# Fitting a nanobody to ureidoglycolate lyase

The nanobody covers a surface of bacterial ureidoglycolate lyase made mostly of loops, where exposed hydrophobic side chains lie among polar and acidic ones.

Target: MSQPITLTIEPLTQTAFAPYGDVIETEDRDSMPMNAGMAQRFHALADVDVIGEEGRGIISLVEAKLFEMPKTVTFVERHPLGSQAFIPMDDTPFLVVVAPPTDKVDLNQMKAFITNGRQGINYHRGTWHHVLLTPFAPMRFICVDRAGKGNNCEEFWFSEGEQPYLSQS

Starting nanobody: QVQLQESGGGLVQAGGSLRLSCAASGSTSSILGMGWYRQAPGKQRELVAVIFKREPNYADSVKGRFTISRDNAKNTVYLQMDSLRPEDTAVYYCNAATLADRLRFYWGQGTQVTVSS

Predicted structure:
Amino acid sequence: MSQPITLTIEPLTQTAFAPYGDVIETEDRDSMPMNAGMAQRFHALADVDVIGEEGRGIISLVEAKLFEMPKTVTFVERHPLGSQAFIPMDDTPFLVVVAPPTDKVDLNQMKAFITNGRQGINYHRGTWHHVLLTPFAPMRFICVDRAGKGNNCEEFWFSEGEQPYLSQS
Amino acid sequence: QVQLQESGGGLVQAGGSLRLSCAASGSTSSILGMGWYRQAPGKQRELVAVIFKREPNYADSVKGRFTISRDNAKNTVYLQMDSLRPEDTAVYYCNAATLADRLRFYWGQGTQVTVSS
């Protein structure tokens, strides 16, 4: 019998996420005072990586609807010309599914994570990822990524019998 | 491990009301959120309502008619269903999402709701 892989959904940490991107958070991160001590800056939690013709960083807002938790991962996408950050404007957890930025999707290195309500993410350039998964509430995000010329979206679609499962009962 | 037990289903005429209950037991301290799904004969299971912390959210088809609420002391979630329609006929399943070492989903056995015209 064919047994497609199952991705357990683990708490997001910078250590676990490092092959895929950056975790945008303040817990346990270095900071520096500013404004005569009236503010703290958590500097350079992520780089905005932009390459290619007429590439530039842009800031967008994304309004995500309540997204019913899928049983399987049907496809992933990647952005070969830039990084992509999603910074929630809500304190609700969301889910991410990722694979390293290799030419082919490496199923053995796929991971699924849940955020803790105080974390954003930045996918490194070329990181394979599923679209936003917001199963607990609609959510709003600040999105920082690339605009410019060139093809900045590549998709990989799993065959039906090879789709990873996202959770177990 | 979490166990979920639904109750409150039954037969009701269109326009009527029912209140479903779902009691959670076991390792309930790890519950992040709870919700209700339904499955009509020959159809896929669909989300009805979810509650995370104190925030309820609903599928468009039930907004304004259904209300989800949670009693933290009893580890129980409720679905108040008003203005019921024949198309609400389905088996209703309680769902819980838990987070300890990983995110897990638990389901109840289901309770039948039948809305007659």

All structures and outcomes here are model predictions, untested at the bench. Numbering is sequential along each chain, not by an antibody scheme. Every mutation is in the nanobody, and each candidate is compared with the parent sequence, the best design so far.

## F105→P

Problem: In CDR3, F105 packs against target M69 and S167. Is F105→P a predicted gain, loss or wash?

Solution: A large loss, with no reliable pose. Proline removes both the aromatic ring and the backbone NH, and may distort the loop.

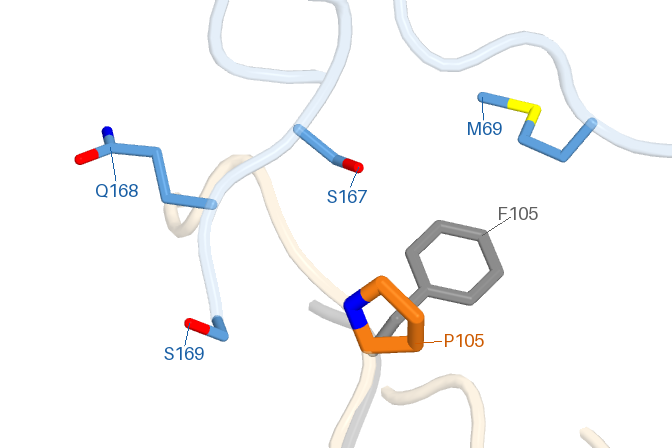
F105→P overlaid on the parent pose near target M69 and S167, with the old side chain gray, the new orange and the target blue. Only one of the repeated predictions is pictured each time, with dashes for its possible hydrogen bonds; only those that persist from model to model count as bonds in the text.

## L99→I, L103→V

Problem: CDR3's L99 touches target I114. L103 touches I9, L95 and I114 and hydrogen-bonds to I9, backbone to backbone. Does this pair's predicted binding retain, exceed or fall short of the parent's?

Solution: It falls far short, without a dependable pose. Both replacements branch close to the backbone, which may fit this hydrophobic patch poorly.

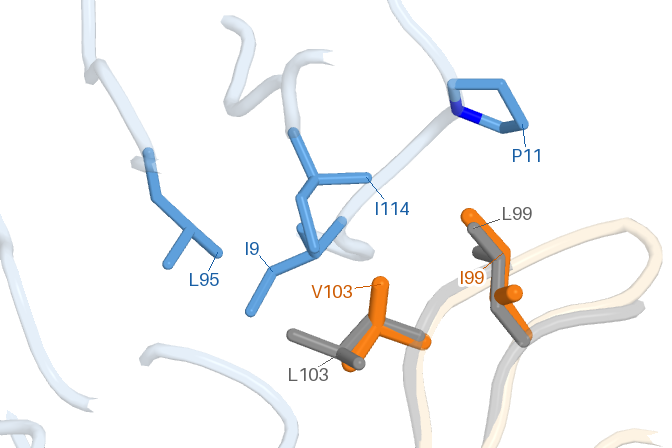
L99→I and L103→V near target I9, L95 and I114.

## A97→L

Problem: CDR3's A97 rests against target F136. Would ordering A97→L give a better predicted binder?

Solution: No, a worse one. Leucine still touches F136, while nanobody L103 leaves target L95. The added bulk may crowd the loop.

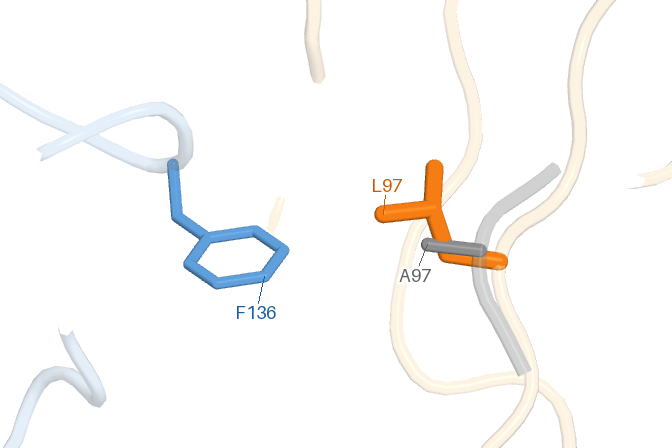
A97→L beside target F136.

## F105→Y

Problem: F105 contacts target M69 and S167. Does F105→Y cost any predicted binding?

Solution: No, it gains, and becomes the parent sequence. Tyrosine keeps M69, trades S167 for Q168 and forms a backbone-to-backbone hydrogen bond with Q168. The hydroxyl does not make that bond, so it may help by repositioning the residue.

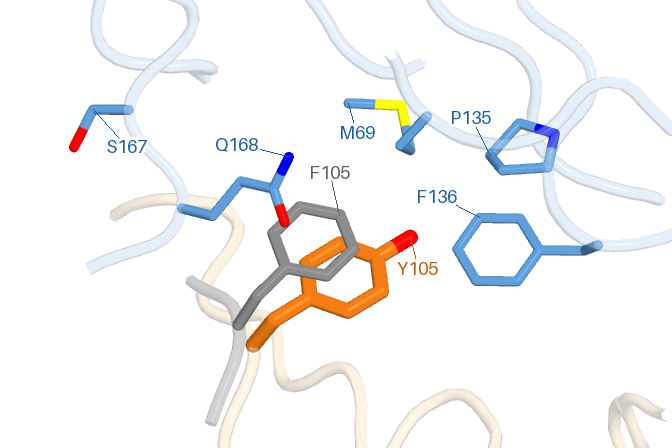
F105→Y near target M69, S167 and Q168.

## F52→Y, N57→S, D101→E, R104→T

Problem: In CDR2, F52 contacts target T92, P93 and F136, and N57 contacts A137 and P138. In CDR3, D101 grazes E10 and P11, while R104 touches S169 and hydrogen-bonds to its backbone. Does this set improve predicted binding, or is it a liability?

Solution: It improves binding, and all four carry forward. Y52 and E101 keep their partners, S57 moves to target L66, and T104 touches S169 without the hydrogen bond. Shorter side chains at 57 and 104 may settle more easily, but no mutation can be credited alone.

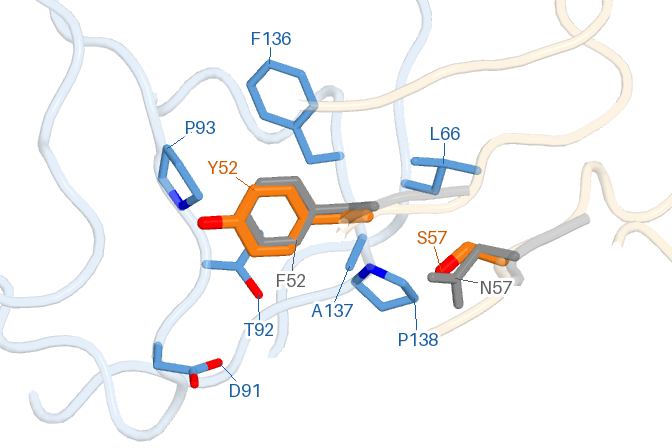
F52→Y and N57→S near target L66, P93, F136 and P138.

## K53→R, S57→N, T98→V, T104→R

Problem: K53 (CDR2) and T98 (CDR3) have no stable contacts in this parent. S57 touches target L66, and T104 touches S169. How do these mutations affect the computed favourability of binding?

Solution: It drops sharply. R53 forms a salt bridge with target D91, N57 returns to A137 and P138, V98 finds no steady partner, and R104 only grazes S169. The salt bridge evidently cannot offset the other effects.

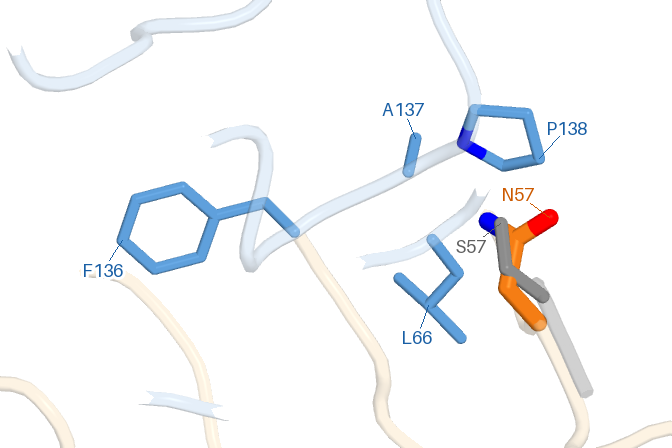
S57→N near target L66, A137 and P138.

## V50→F, R102→H

Problem: CDR2's V50 contacts target L66 and F136, and CDR3's R102 lies against T8. Is the prediction a gain, loss or wash?

Solution: A loss. F50 keeps only F136, and H102 merely brushes I9, E10 and S169. Giving up L66 and T8 may outweigh the contacts nanobody L103 gains with L95 and F136.

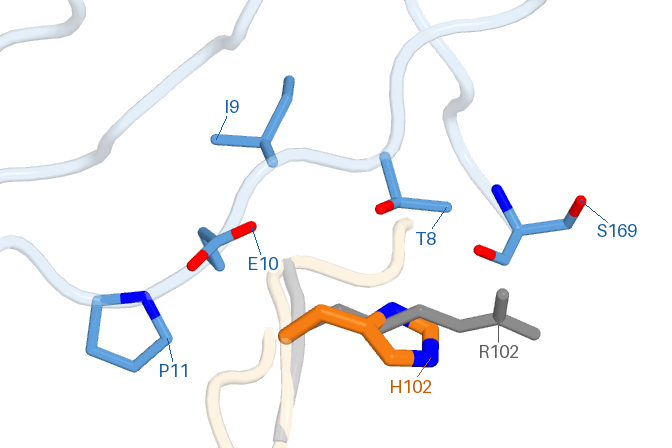
R102→H near target T8, I9, E10 and S169.

## G33→A, R54→T

Problem: Neither G33 (CDR1) nor R54 (CDR2) contacts the target steadily. Does this candidate match, exceed or trail the parent's predicted binding?

Solution: It exceeds it and becomes the parent sequence. A33 packs against target F136 and nanobody L32 reaches P93, although Y52 leaves F136. T54 has no steady partner. Alanine's methyl plausibly fills a small gap, but the pair is not separated.

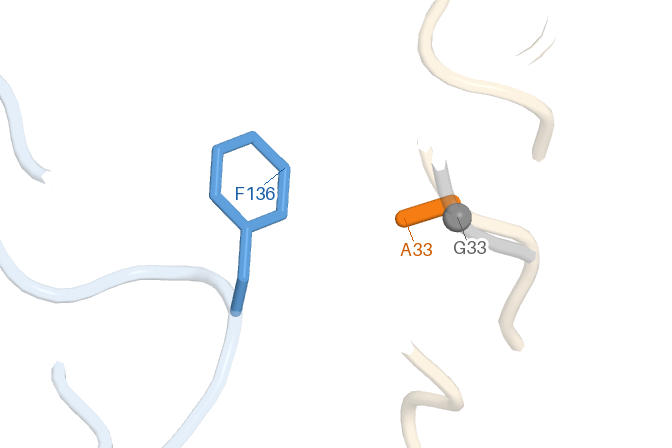
G33→A beside target F136.

## S57→A, Y105→H

Problem: S57 touches target L66. Y105 contacts M69 and Q168 and bonds to the Q168 backbone. Would ordering this pair give a better predicted binder?

Solution: No, a much worse one. The pose shifts, neither new residue holds a contact, and nanobody V50, A97 and T104 lose L66, F136 and S169, respectively. The smaller, more polar histidine may anchor poorly, though A57 could contribute.

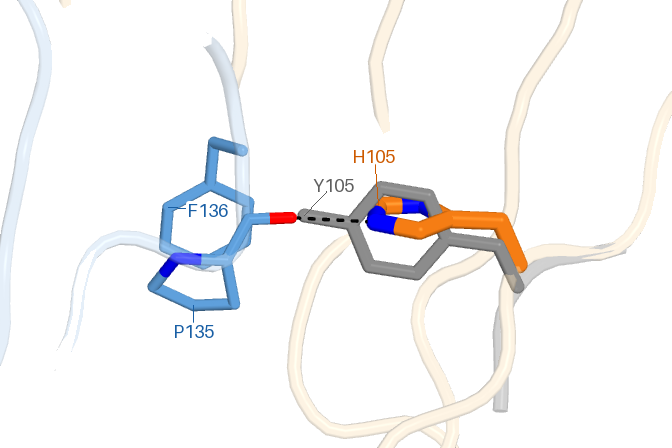
Y105→H near target P135 and F136, with the parent overlaid on the new pose.

## Y58→R, L99→V, R102→G, Y105→K

Problem: CDR2's Y58 grazes target L66. L99 contacts P11 and I114, R102 contacts T8, and Y105 holds M69 and Q168. Is there a predicted cost to binding?

Solution: Yes, a large one, and no credible pose emerges. Changing three CDR3 contact residues together probably removes too much packing.

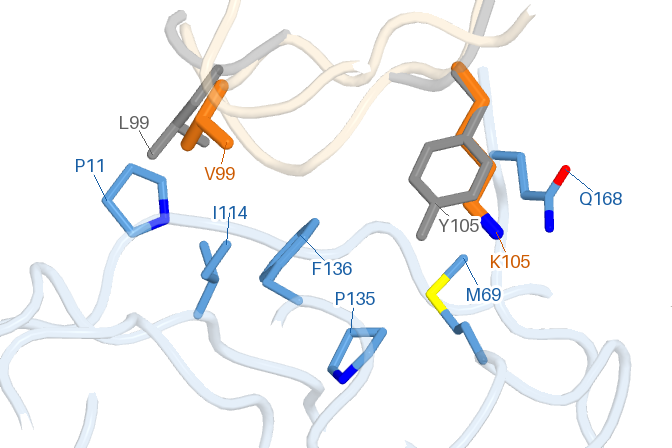
L99→V and Y105→K overlaid on the parent pose near target P11, M69, I114 and Q168.

## Y58→F, L99→F

Problem: Y58 brushes target L66, and L99 sits against P11 and I114. Is this pair a predicted improvement or a liability?

Solution: A serious liability. Both phenylalanines keep those partners, and nanobody Y52 regains F136, but R102 loses T8. A ring at 99 may push CDR3 out of place.

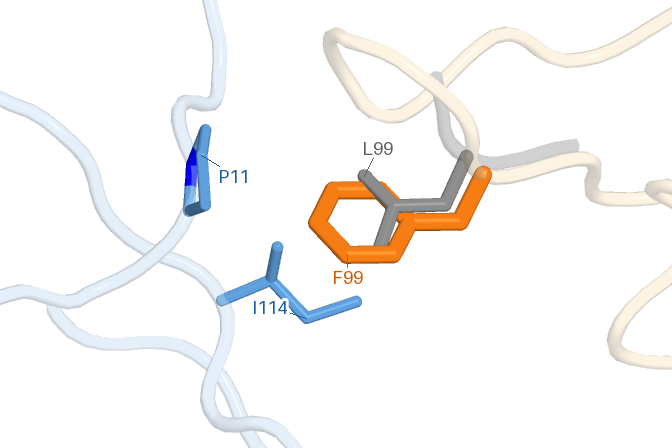
L99→F beside target P11 and I114.

## S57→Y, A100→V, E101→L, T104→N

Problem: S57 touches target L66 and T104 touches S169. In CDR3, A100 grazes P11, and E101 grazes E10 and P11. What happens to the computed favourability of binding?

Solution: It falls steeply. Y57 moves to A137 and P138, N104 only skims Q168 and S169, and nanobody L32 loses P93. V100 and L101 remain peripheral, so their hydrophobic surface probably buys little.

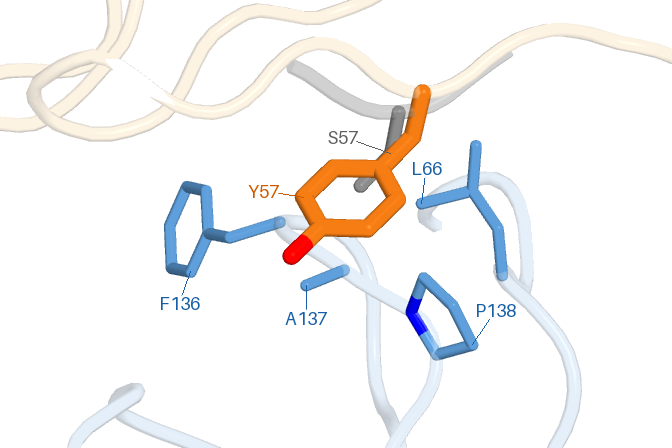
S57→Y near target L66, A137 and P138.

## Y105→D

Problem: Y105 packs against target M69 and Q168 and bonds to the Q168 backbone. Is Y105→D a predicted gain, loss or wash?

Solution: A loss. Aspartate keeps Q168 and the hydrogen bond but gives up M69, suggesting that the ring's packing on methionine matters.

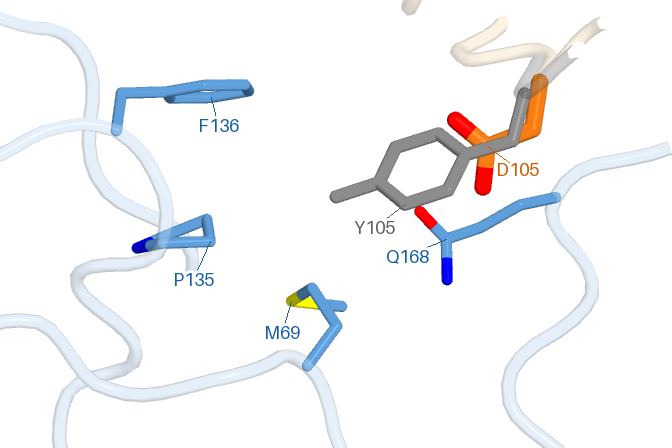
Y105→D near target M69 and Q168.

## E101→D

Problem: E101 lightly touches target E10 and P11. Does E101→D retain, exceed or fall short of the parent's predicted binding?

Solution: It roughly retains it, and the parent stays. Aspartate makes the same faint contacts, so length seems unimportant at this edge.

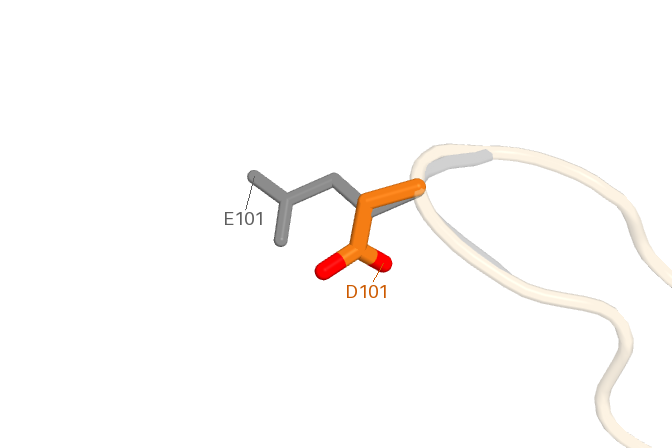
E101→D, with no target residue close enough to draw.

## Y58→F

Problem: Y58 grazes target L66. Would ordering Y58→F alone give a better predicted binder?

Solution: No, about an equivalent one, so the parent stays. F58 still grazes L66, and the hydroxyl appears dispensable. This points to L99→F as the source of the earlier pair's loss.

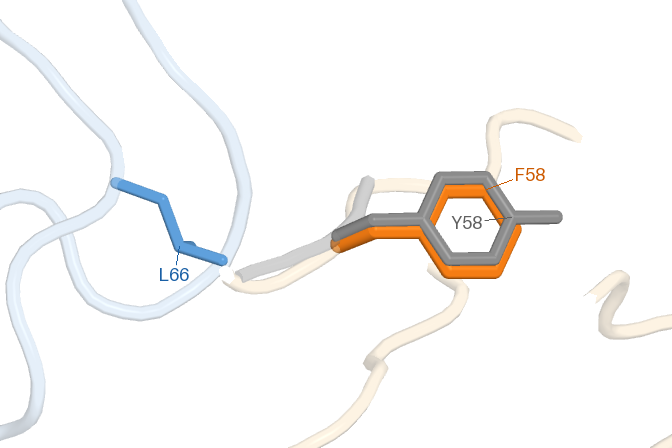
Y58→F beside target L66.

## V50→S, A97→W

Problem: V50 contacts target L66 and F136, and A97 contacts F136. Do these mutations cost predicted binding?

Solution: Yes, a great deal. S50 hydrogen-bonds to the F136 backbone, W97 spans M69, P135 and F136, and nanobody S57 reaches A137. However, V50's packing disappears, L32 loses P93 and Y105 loses M69. Tryptophan may be displacing better-fitting neighbours.

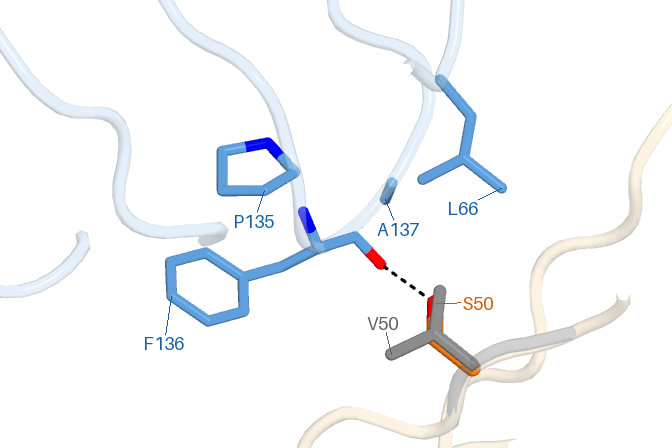
V50→S near target L66 and F136.

## K53→V

Problem: K53 only brushes target D91 in this parent. Does K53→V improve predicted binding, or is it a liability?

Solution: It is a liability. Valine makes no steady contact, and nanobody L32 loses P93 and F136. Lysine may offer loose attraction to D91 or support the neighbouring CDR1.

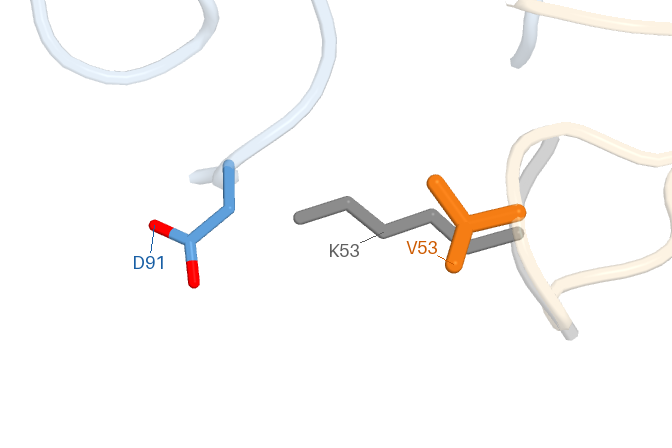
K53→V near target D91.

## Y58→G

Problem: Y58 has only a faint contact with target L66. How does Y58→G affect the computed favourability of binding?

Solution: It is essentially unaffected, and the parent stays. Glycine also grazes L66, suggesting the ring contributes little.

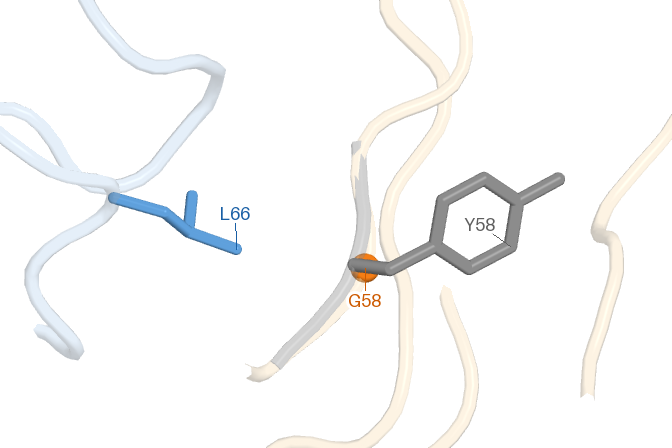
Y58→G beside target L66.

## The resulting design

The best design carries G33→A, F52→Y, R54→T, N57→S, D101→E, R104→T and F105→Y. Its predicted binding is far better than the starting nanobody's, with a confidently modelled interface.

Final nanobody: QVQLQESGGGLVQAGGSLRLSCAASGSTSSILAMGWYRQAPGKQRELVAVIYKTEPSYADSVKGRFTISRDNAKNTVYLQMDSLRPEDTAVYYCNAATLAERLTYYWGQGTQVTVSS

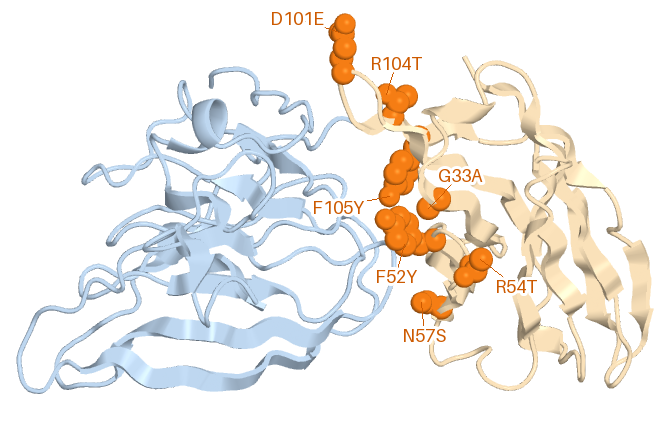
The final complex, with the target pale blue, the nanobody pale orange and the mutated side chains as orange spheres.

## What this target wants

The predictions favor compact hydrophobic packing around target F136, supplied by nanobody L32, A33, V50 and A97. L32 and Y52 cover target P93. Framework Y37 and L47, never varied, hold E68, with L47 also touching L66.

In CDR3, they favor leucines at 99 and 103 against target I114, and tyrosine at 105 against M69. Backbone hydrogen bonds from 103 to I9 and from 105 to Q168 fasten the loop. The better candidates have serine at 57 and threonine at 104 and keep K53 and R102, though only K53 is tested alone. Position 58 tolerates phenylalanine or glycine, and 101 accepts either acid.

The predictions argue against bulk at 97 or 99, proline or aspartate at 105, and, less certainly, replacing V50. A new salt bridge or hydrogen bond does not rescue candidates that lose packing elsewhere.